A methionine on a beta strand, two places along from a histidine, is the most distinctive residue of this site on a Roadblock/LAMTOR2 domain-containing protein from Sphingobium. The binder was a nanobody, numbered sequentially here rather than by an antibody scheme. However plausible, all the structures and binding effects below were computed, not measured.

Target sequence: MSDVKGASNNAVEMMDGAVCHFMGSGMVAITSIDDEGASQAAVMGADVMGAAVNAYRAGSGDGSVGAWSYRFMGGDVIALVNREVAHSSAVVTVGDLEQALAEAA

Starting nanobody: QVQLQESGGGLVQAGGSLRLSCAGSGRTSSIVIMAWFRQAPGKEREFVSSITISNGATVYRDSVKGRFTIARDNAANAVYLQMNSLKPEDTAVYYCAAILVGELEIYWGQGTQVTVSS

Backbone model:
């Protein structure tokens, strides 16, 4: 699945048609469409994703990193929400985040 | 399809300022993020800054925080990168990029050269 180095950006599809783009420098952008049909984007450091995955695996529950909250919605579904910026959120699975972290490394 | 065109690059002395512009055309209504990247000779292209179109949220790489400002023109599909306190390390080709909702590809401009002399 990785093909030509230095070609197009690396991106992965996530649940419900969301897409994670790897921006480099430890940054990712997750784009999606909300329940009302509006486009939204969550641009964050990979550390936010890592914290959410670690919390899931440890069973430690909801938490935050900086302005970002991660909330477990049931099963392996996580909501990532920026508490300071409206419409800056993503709903993804733990597997989605693990794949994104592995490809961002 | 989206087409992006950068302008505003040039030669400047260290400590100086430049303002880059990026104009979009085509299917610009689907753009959700506009971003700046840069590539110095012999190095990989790196993220500089982004702005989310719907809410104006900005993100910067650490090395440019406090020196660079990304902003959008609310009436146009254009973004600007104000670069202050420039250093020789900022020398690179600067690329504008657009991310469209639901698409895997990032759309890239042709790039504009920024050269900072000491």

Each variant was made from the best design so far, which I call the template. The first carried I99L and L104G in CDR3, where the old residues had no assignable contacts because the starting nanobody could not be placed reliably. Adding the pair was predicted to make binding weaker. The placement remained uncertain, so no contacts explained the loss.

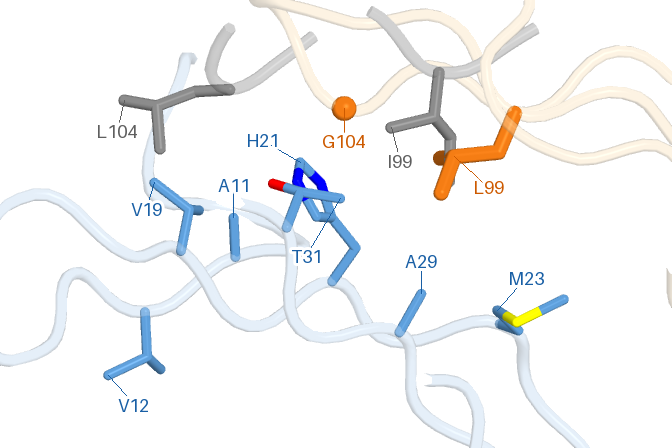
L104G and I99L near target Val19, His21 and Met23, with old side chains gray, new ones orange and target residues blue. Each close-up shows one of several predicted models, with close polar atoms joined by dashes; the discussion ignores those that don't recur across predictions.

Next came G102R, L104M and E105H, again in CDR3 of the unplaced starting design. In this variant, the modelled interaction was strengthened, and it became the template. A defined pose appeared, with binder Arg102 against target Ile33 and binder Met104 among target Ala7, Ala11, Val12 and Val19. Binder His105 found no lasting partner. A flexible methionine plausibly suited that hydrophobic patch, but the credit belonged to the three substitutions together.

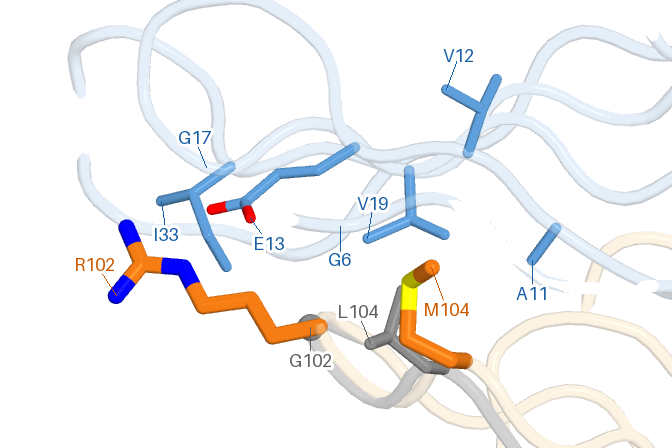
L104M and G102R with target Ala11, Val12, Val19 and Ile33.

V59M and R102S replaced a CDR2 valine resting on target Val43 and the arginine lying against target Ile33. Compared with the template, this variant was expected to bind more weakly. It had no dependable pose. Losing arginine's reach or crowding position 59 could each have been responsible.

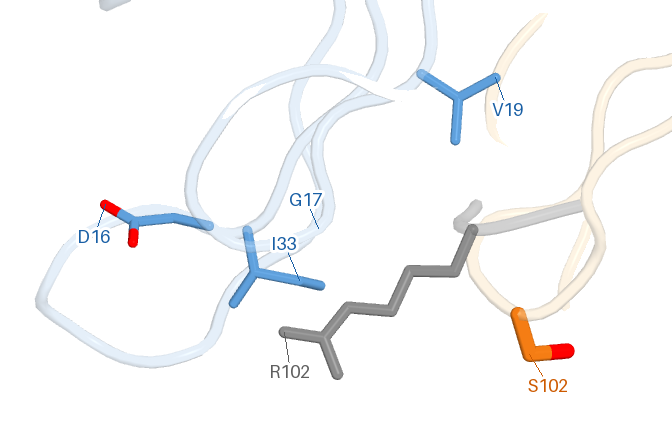
R102S laid onto the template's pose, with target Asp16, Gly17, Val19 and Ile33.

V101H and R102K changed two neighbors that both touched target Ile33, the valine also reaching target Ser39. Adding them weakened predicted binding, and the pose became uncertain. Histidine may have been too polar or bulky, or lysine's charge may have been no substitute for arginine's flat guanidinium group.

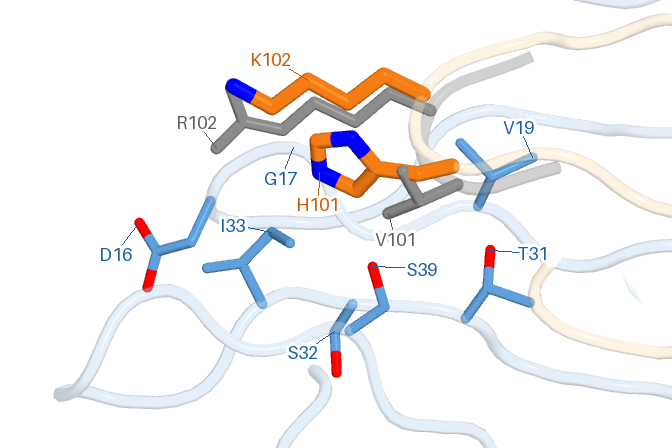
V101H and R102K with target Asp16, Ile33 and Ser39.

T52W put tryptophan in place of a CDR2 threonine that grazed target Ala41. In this variant, the computed interaction was greatly weakened. No reliable pose remained to show why, though the large ring may have been hard for this template to accommodate.

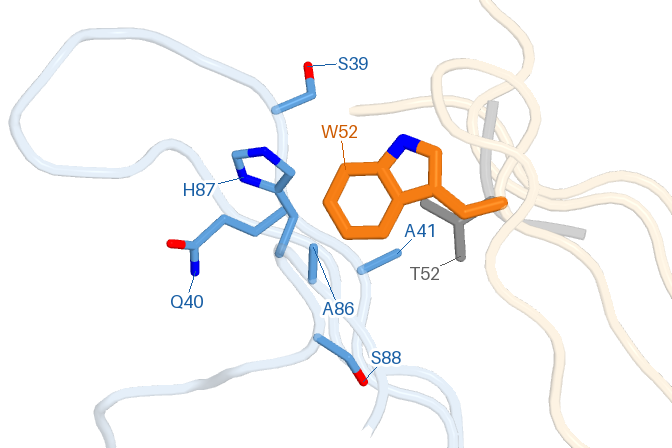
T52W with target Gln40, Ala41 and His87.

N55D, L100A and V101I came together. Binder Asn55 had hydrogen-bonded to the backbone of target Ala86, binder Leu100 had brushed target Thr31, and binder Val101 had met target Ile33 and Ser39. Variant and template were predicted to bind about equally, so the template stayed. The aspartate traded the hydrogen bond for contact with target His87, the alanine had no steady partner, and the isoleucine lay along target Thr31 to Ile33. Binder Phe47 gained contact with target Val43 and a backbone hydrogen bond to target Ser25, so gains may have offset losses.

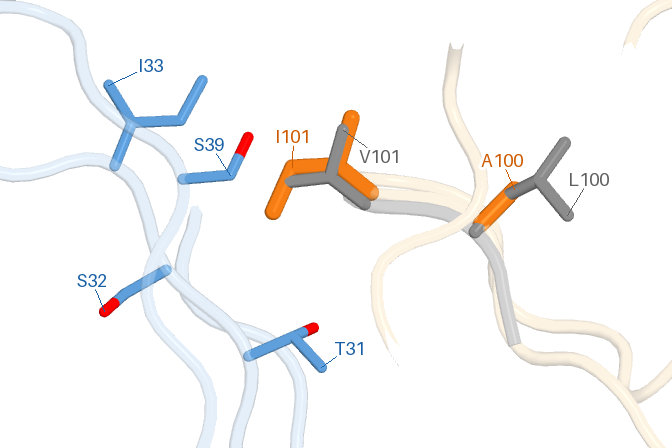
V101I and L100A with target Thr31, Ser32, Ile33 and Ser39.

L100Y and I106V replaced the leucine skimming target Thr31 and an isoleucine resting against target His21. Adding both made predicted binding tighter, and they were carried forward. The new residues touched those same partners only lightly. Elsewhere, binder Val32, Val101 and Arg102 picked up target Gln40, Ser32 and Gly17, respectively, while binder Phe47 lost target Met27. The benefit may have come from the loops settling differently.

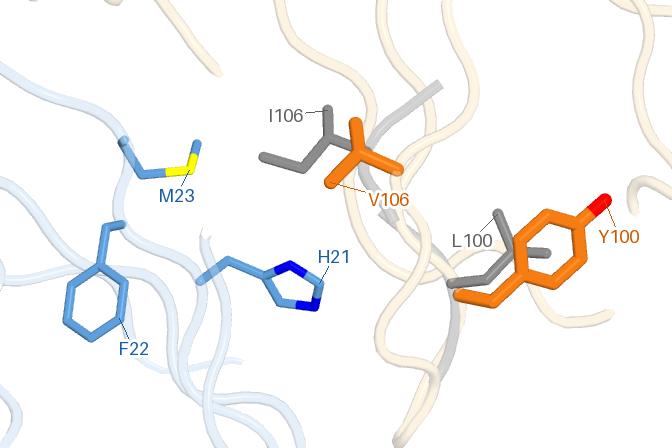
I106V and L100Y with target His21, Phe22 and Met23.

M104F placed a ring where methionine touched target Ala11, Val12 and Val19. In this variant, the modelled interaction was preserved, and the template kept methionine. Phenylalanine held those partners and added target Glu13, while binder Phe47 regained target Met27. The patch apparently accepted either hydrophobic shape.

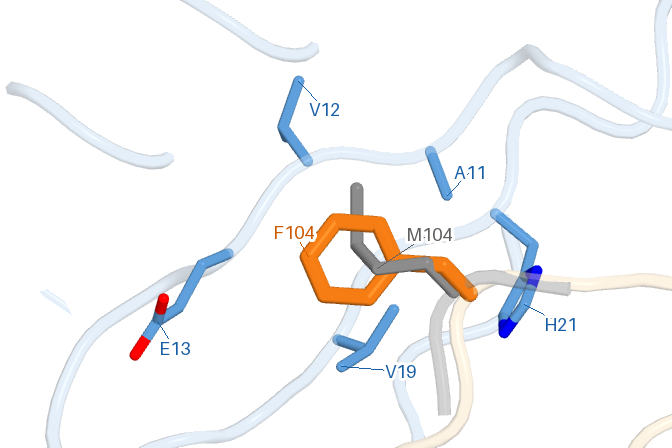
M104F with target Ala11, Val12, Glu13 and Val19.

I99T and V101L altered an isoleucine lying against target His21 and Met23 and the valine contacting target Thr31, Ser32, Ile33 and Ser39. Against the template, this variant was expected to bind far more weakly. It could no longer be placed with confidence. Threonine removed hydrophobic surface and leucine moved the side-chain branch outward, and either might have spoiled the fit against the strands.

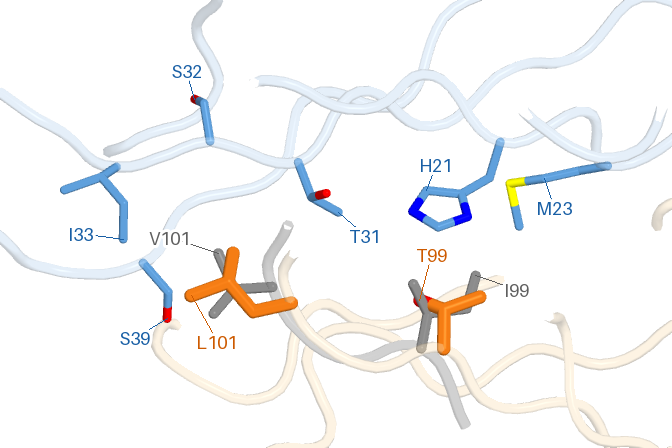
V101L and I99T with target His21, Met23, Thr31 and Ile33.

I33L changed a CDR1 residue that touched target Ala41. Adding it tightened computed binding, and it joined the template. Leucine kept that contact and also reached target Val43, suggesting that its shape spanned the two small hydrophobic residues better. Other contacts shifted too: binder Met104 gained target Glu13, binder Ala57 eased away from target Val85, and binder Arg102 lost target Ser32 and its backbone hydrogen bond to target Thr31.

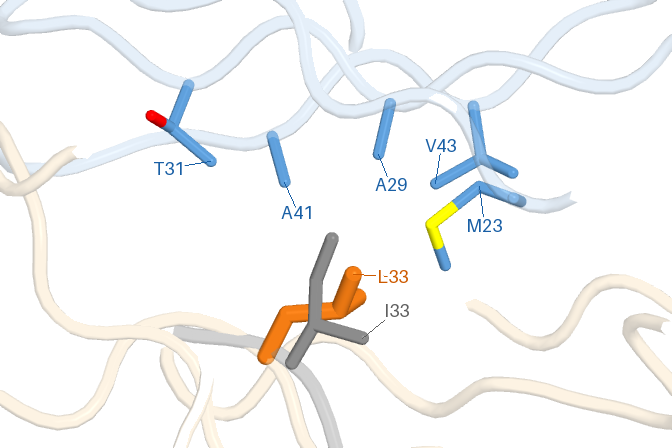
I33L with target Ala29, Ala41 and Val43.

A35T enlarged a CDR1 alanine that only just reached target Met23. In this variant, the predicted interaction was strengthened, so the substitution was kept. Threonine sat more fully against the methionine, probably filling a small gap.

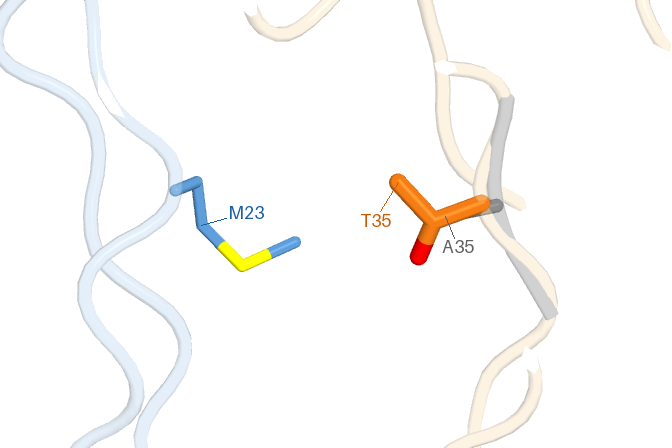
A35T with target Met23.

T52W was then tried on this newer template, where the threonine still grazed target Ala41. Variant and template were expected to bind about the same, and the template stood. Tryptophan hydrogen-bonded to the backbones of target Ala41 and His87 and touched target Ala41, Val43, Val85 and Ser88. Binder Ser54 and Arg102 also gained hydrogen bonds. However, binder Leu33 lost target Val43, and binder Thr35 and Ile99 lost target Met23, which may have cancelled the gains. The contrast with the earlier attempt suggested that the intervening substitutions had made the ring tolerable.

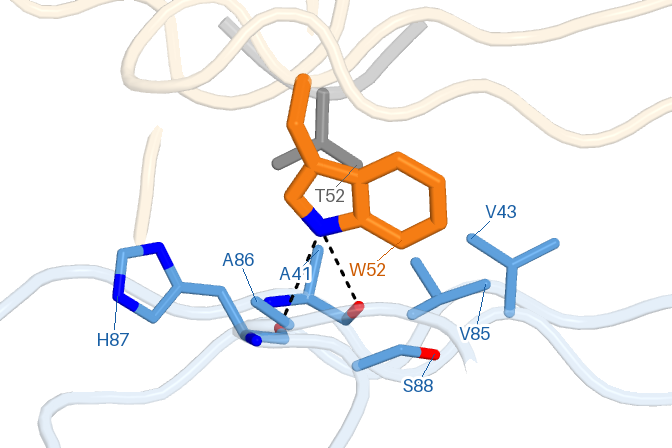
T52W with target Ala41, Val43, Val85 and His87.

T52V swapped the same threonine, at the edge of target Ala41, for a nonpolar residue of similar size. Adding it left predicted binding essentially unchanged, and it was not retained. Valine made fuller contact with that alanine, and the threonine hydroxyl appeared dispensable.

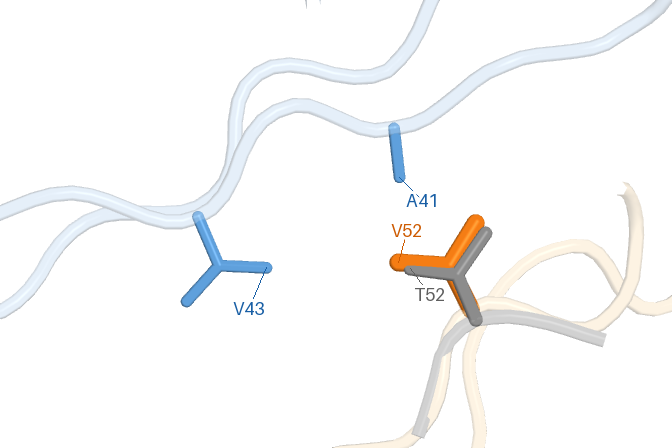
T52V with target Ala41 and Val43.

V106Y enlarged the CDR3 valine that lightly touched target His21. In this variant, the computed interaction was weakened. Tyrosine contacted target Ser8 and His21 and hydrogen-bonded to the backbone of target Phe22, so the contacts alone did not explain the loss.

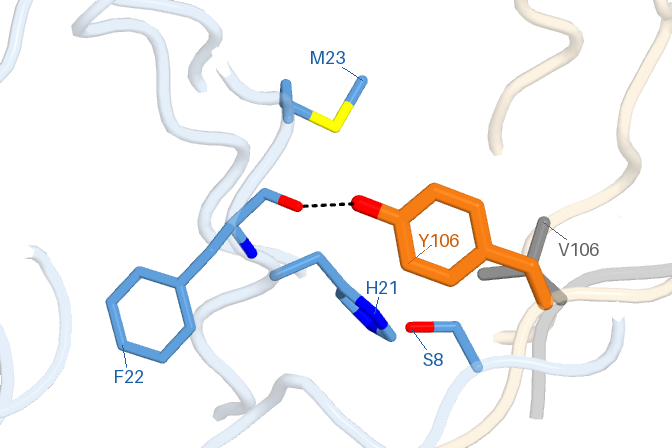
V106Y with target Ser8, His21 and Phe22.

A57I added bulk to a CDR2 alanine in glancing contact with target Val85. Relative to the template, the variant was predicted to bind more weakly. Isoleucine settled against that valine, but binder Asn55 lost its hydrogen bond to the backbone of target Ala86. The larger side chain may have nudged CDR2 out of position.

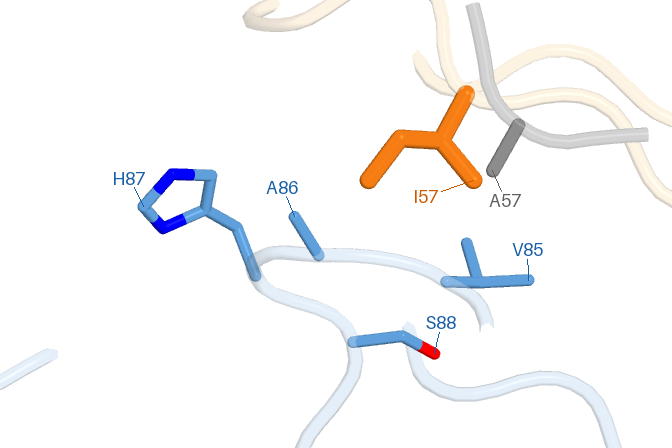
A57I with target Val85, Ala86 and His87.

T52W was next paired with Y107D. The threonine had brushed target Ala41, and the CDR3 tyrosine had no stable target contact. Adding the pair made modelled binding tighter, giving a new template. Tryptophan again bonded to the backbones of target Ala41 and His87, with the same neighboring losses at target Met23 and Val43. Binder Glu46 and Ser54 gained hydrogen bonds to target Ser25 and His87, respectively, and binder Val32 reached target Ala41. Since T52W alone had been neutral on the same template, Y107D apparently made the difference alongside it. The aspartate had no steady partner either, so its effect was presumably indirect.

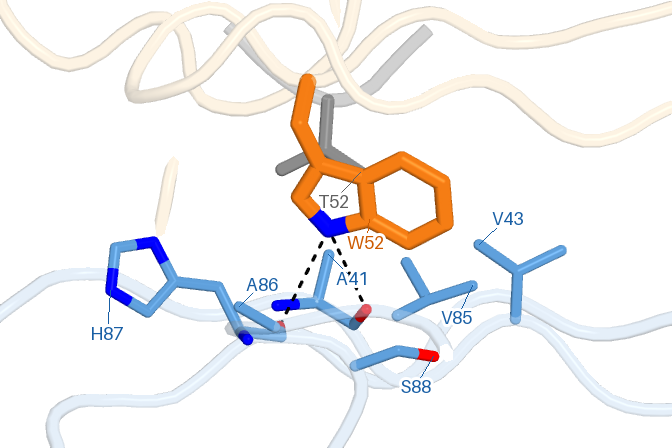
T52W with target Ala41, Val43, His87 and Ser88.

M104Y replaced the methionine now lying among target Gly6, Ala11, Val12 and Val19. In this variant, the predicted interaction was preserved, and methionine stayed. Tyrosine covered much the same patch and hydrogen-bonded to the backbone of target Glu13, while binder Glu46 lost its bond to target Ser25, perhaps an even trade.

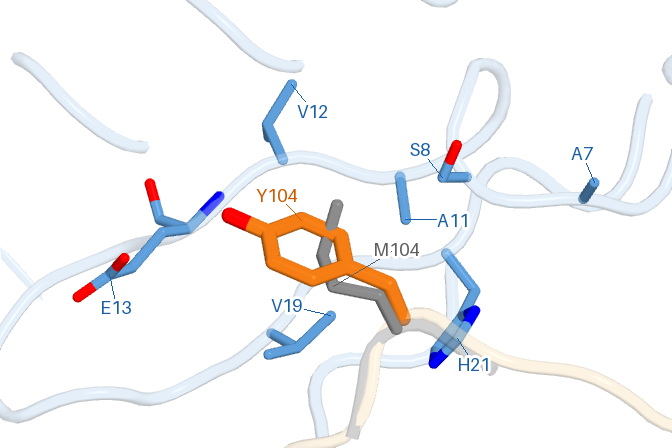
M104Y with target Ala11, Val12, Glu13 and Val19.

The best design overall therefore carried I33L, A35T, T52W, L100Y, G102R, L104M, E105H, I106V and Y107D. It had a confidently modelled interface and was predicted to bind far better than the start.

Final nanobody: QVQLQESGGGLVQAGGSLRLSCAGSGRTSSIVLMTWFRQAPGKEREFVSSIWISNGATVYRDSVKGRFTIARDNAANAVYLQMNSLKPEDTAVYYCAAIYVREMHVDWGQGTQVTVSS

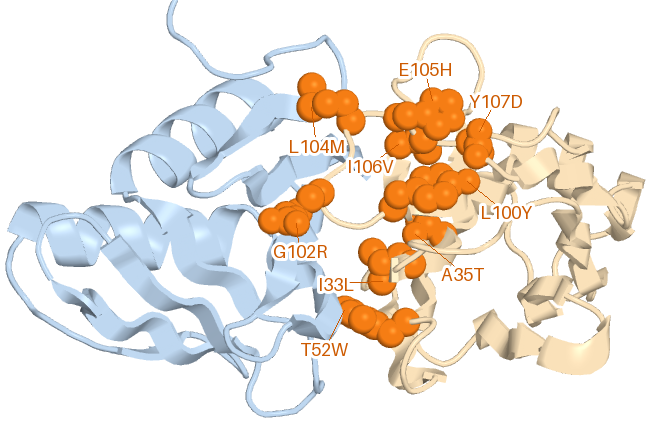
The final complex, with the target pale blue, the binder pale orange and side chains that differ from the start as orange spheres.

The predictions favored a binder that covered the target's strands with mostly hydrophobic side chains and added backbone hydrogen bonds. In CDR3, that meant Ile99 against target His21, a beta-branched residue at 101 and arginine at 102 around target Ile33, and methionine or an aromatic at 104 on target Ala11, Val12 and Val19. The backbone of binder Glu103 bonded to target His21. Framework Phe37 and Phe47 covered target Met23, while leucine at 33 and threonine at 35 suited CDR1.

In CDR2, the models favored Val59 on target Val43, small polar residues at 54 and 55 bonding to target His87 and Ala86, and a small residue at 57. Tryptophan at binder position 52 paid off only in the later background with Asp107. The predictions argued against bulk at binder positions 57 and 106 and, less certainly because those substitutions came in pairs, against polar residues at 99 or 101 and against replacing Arg102.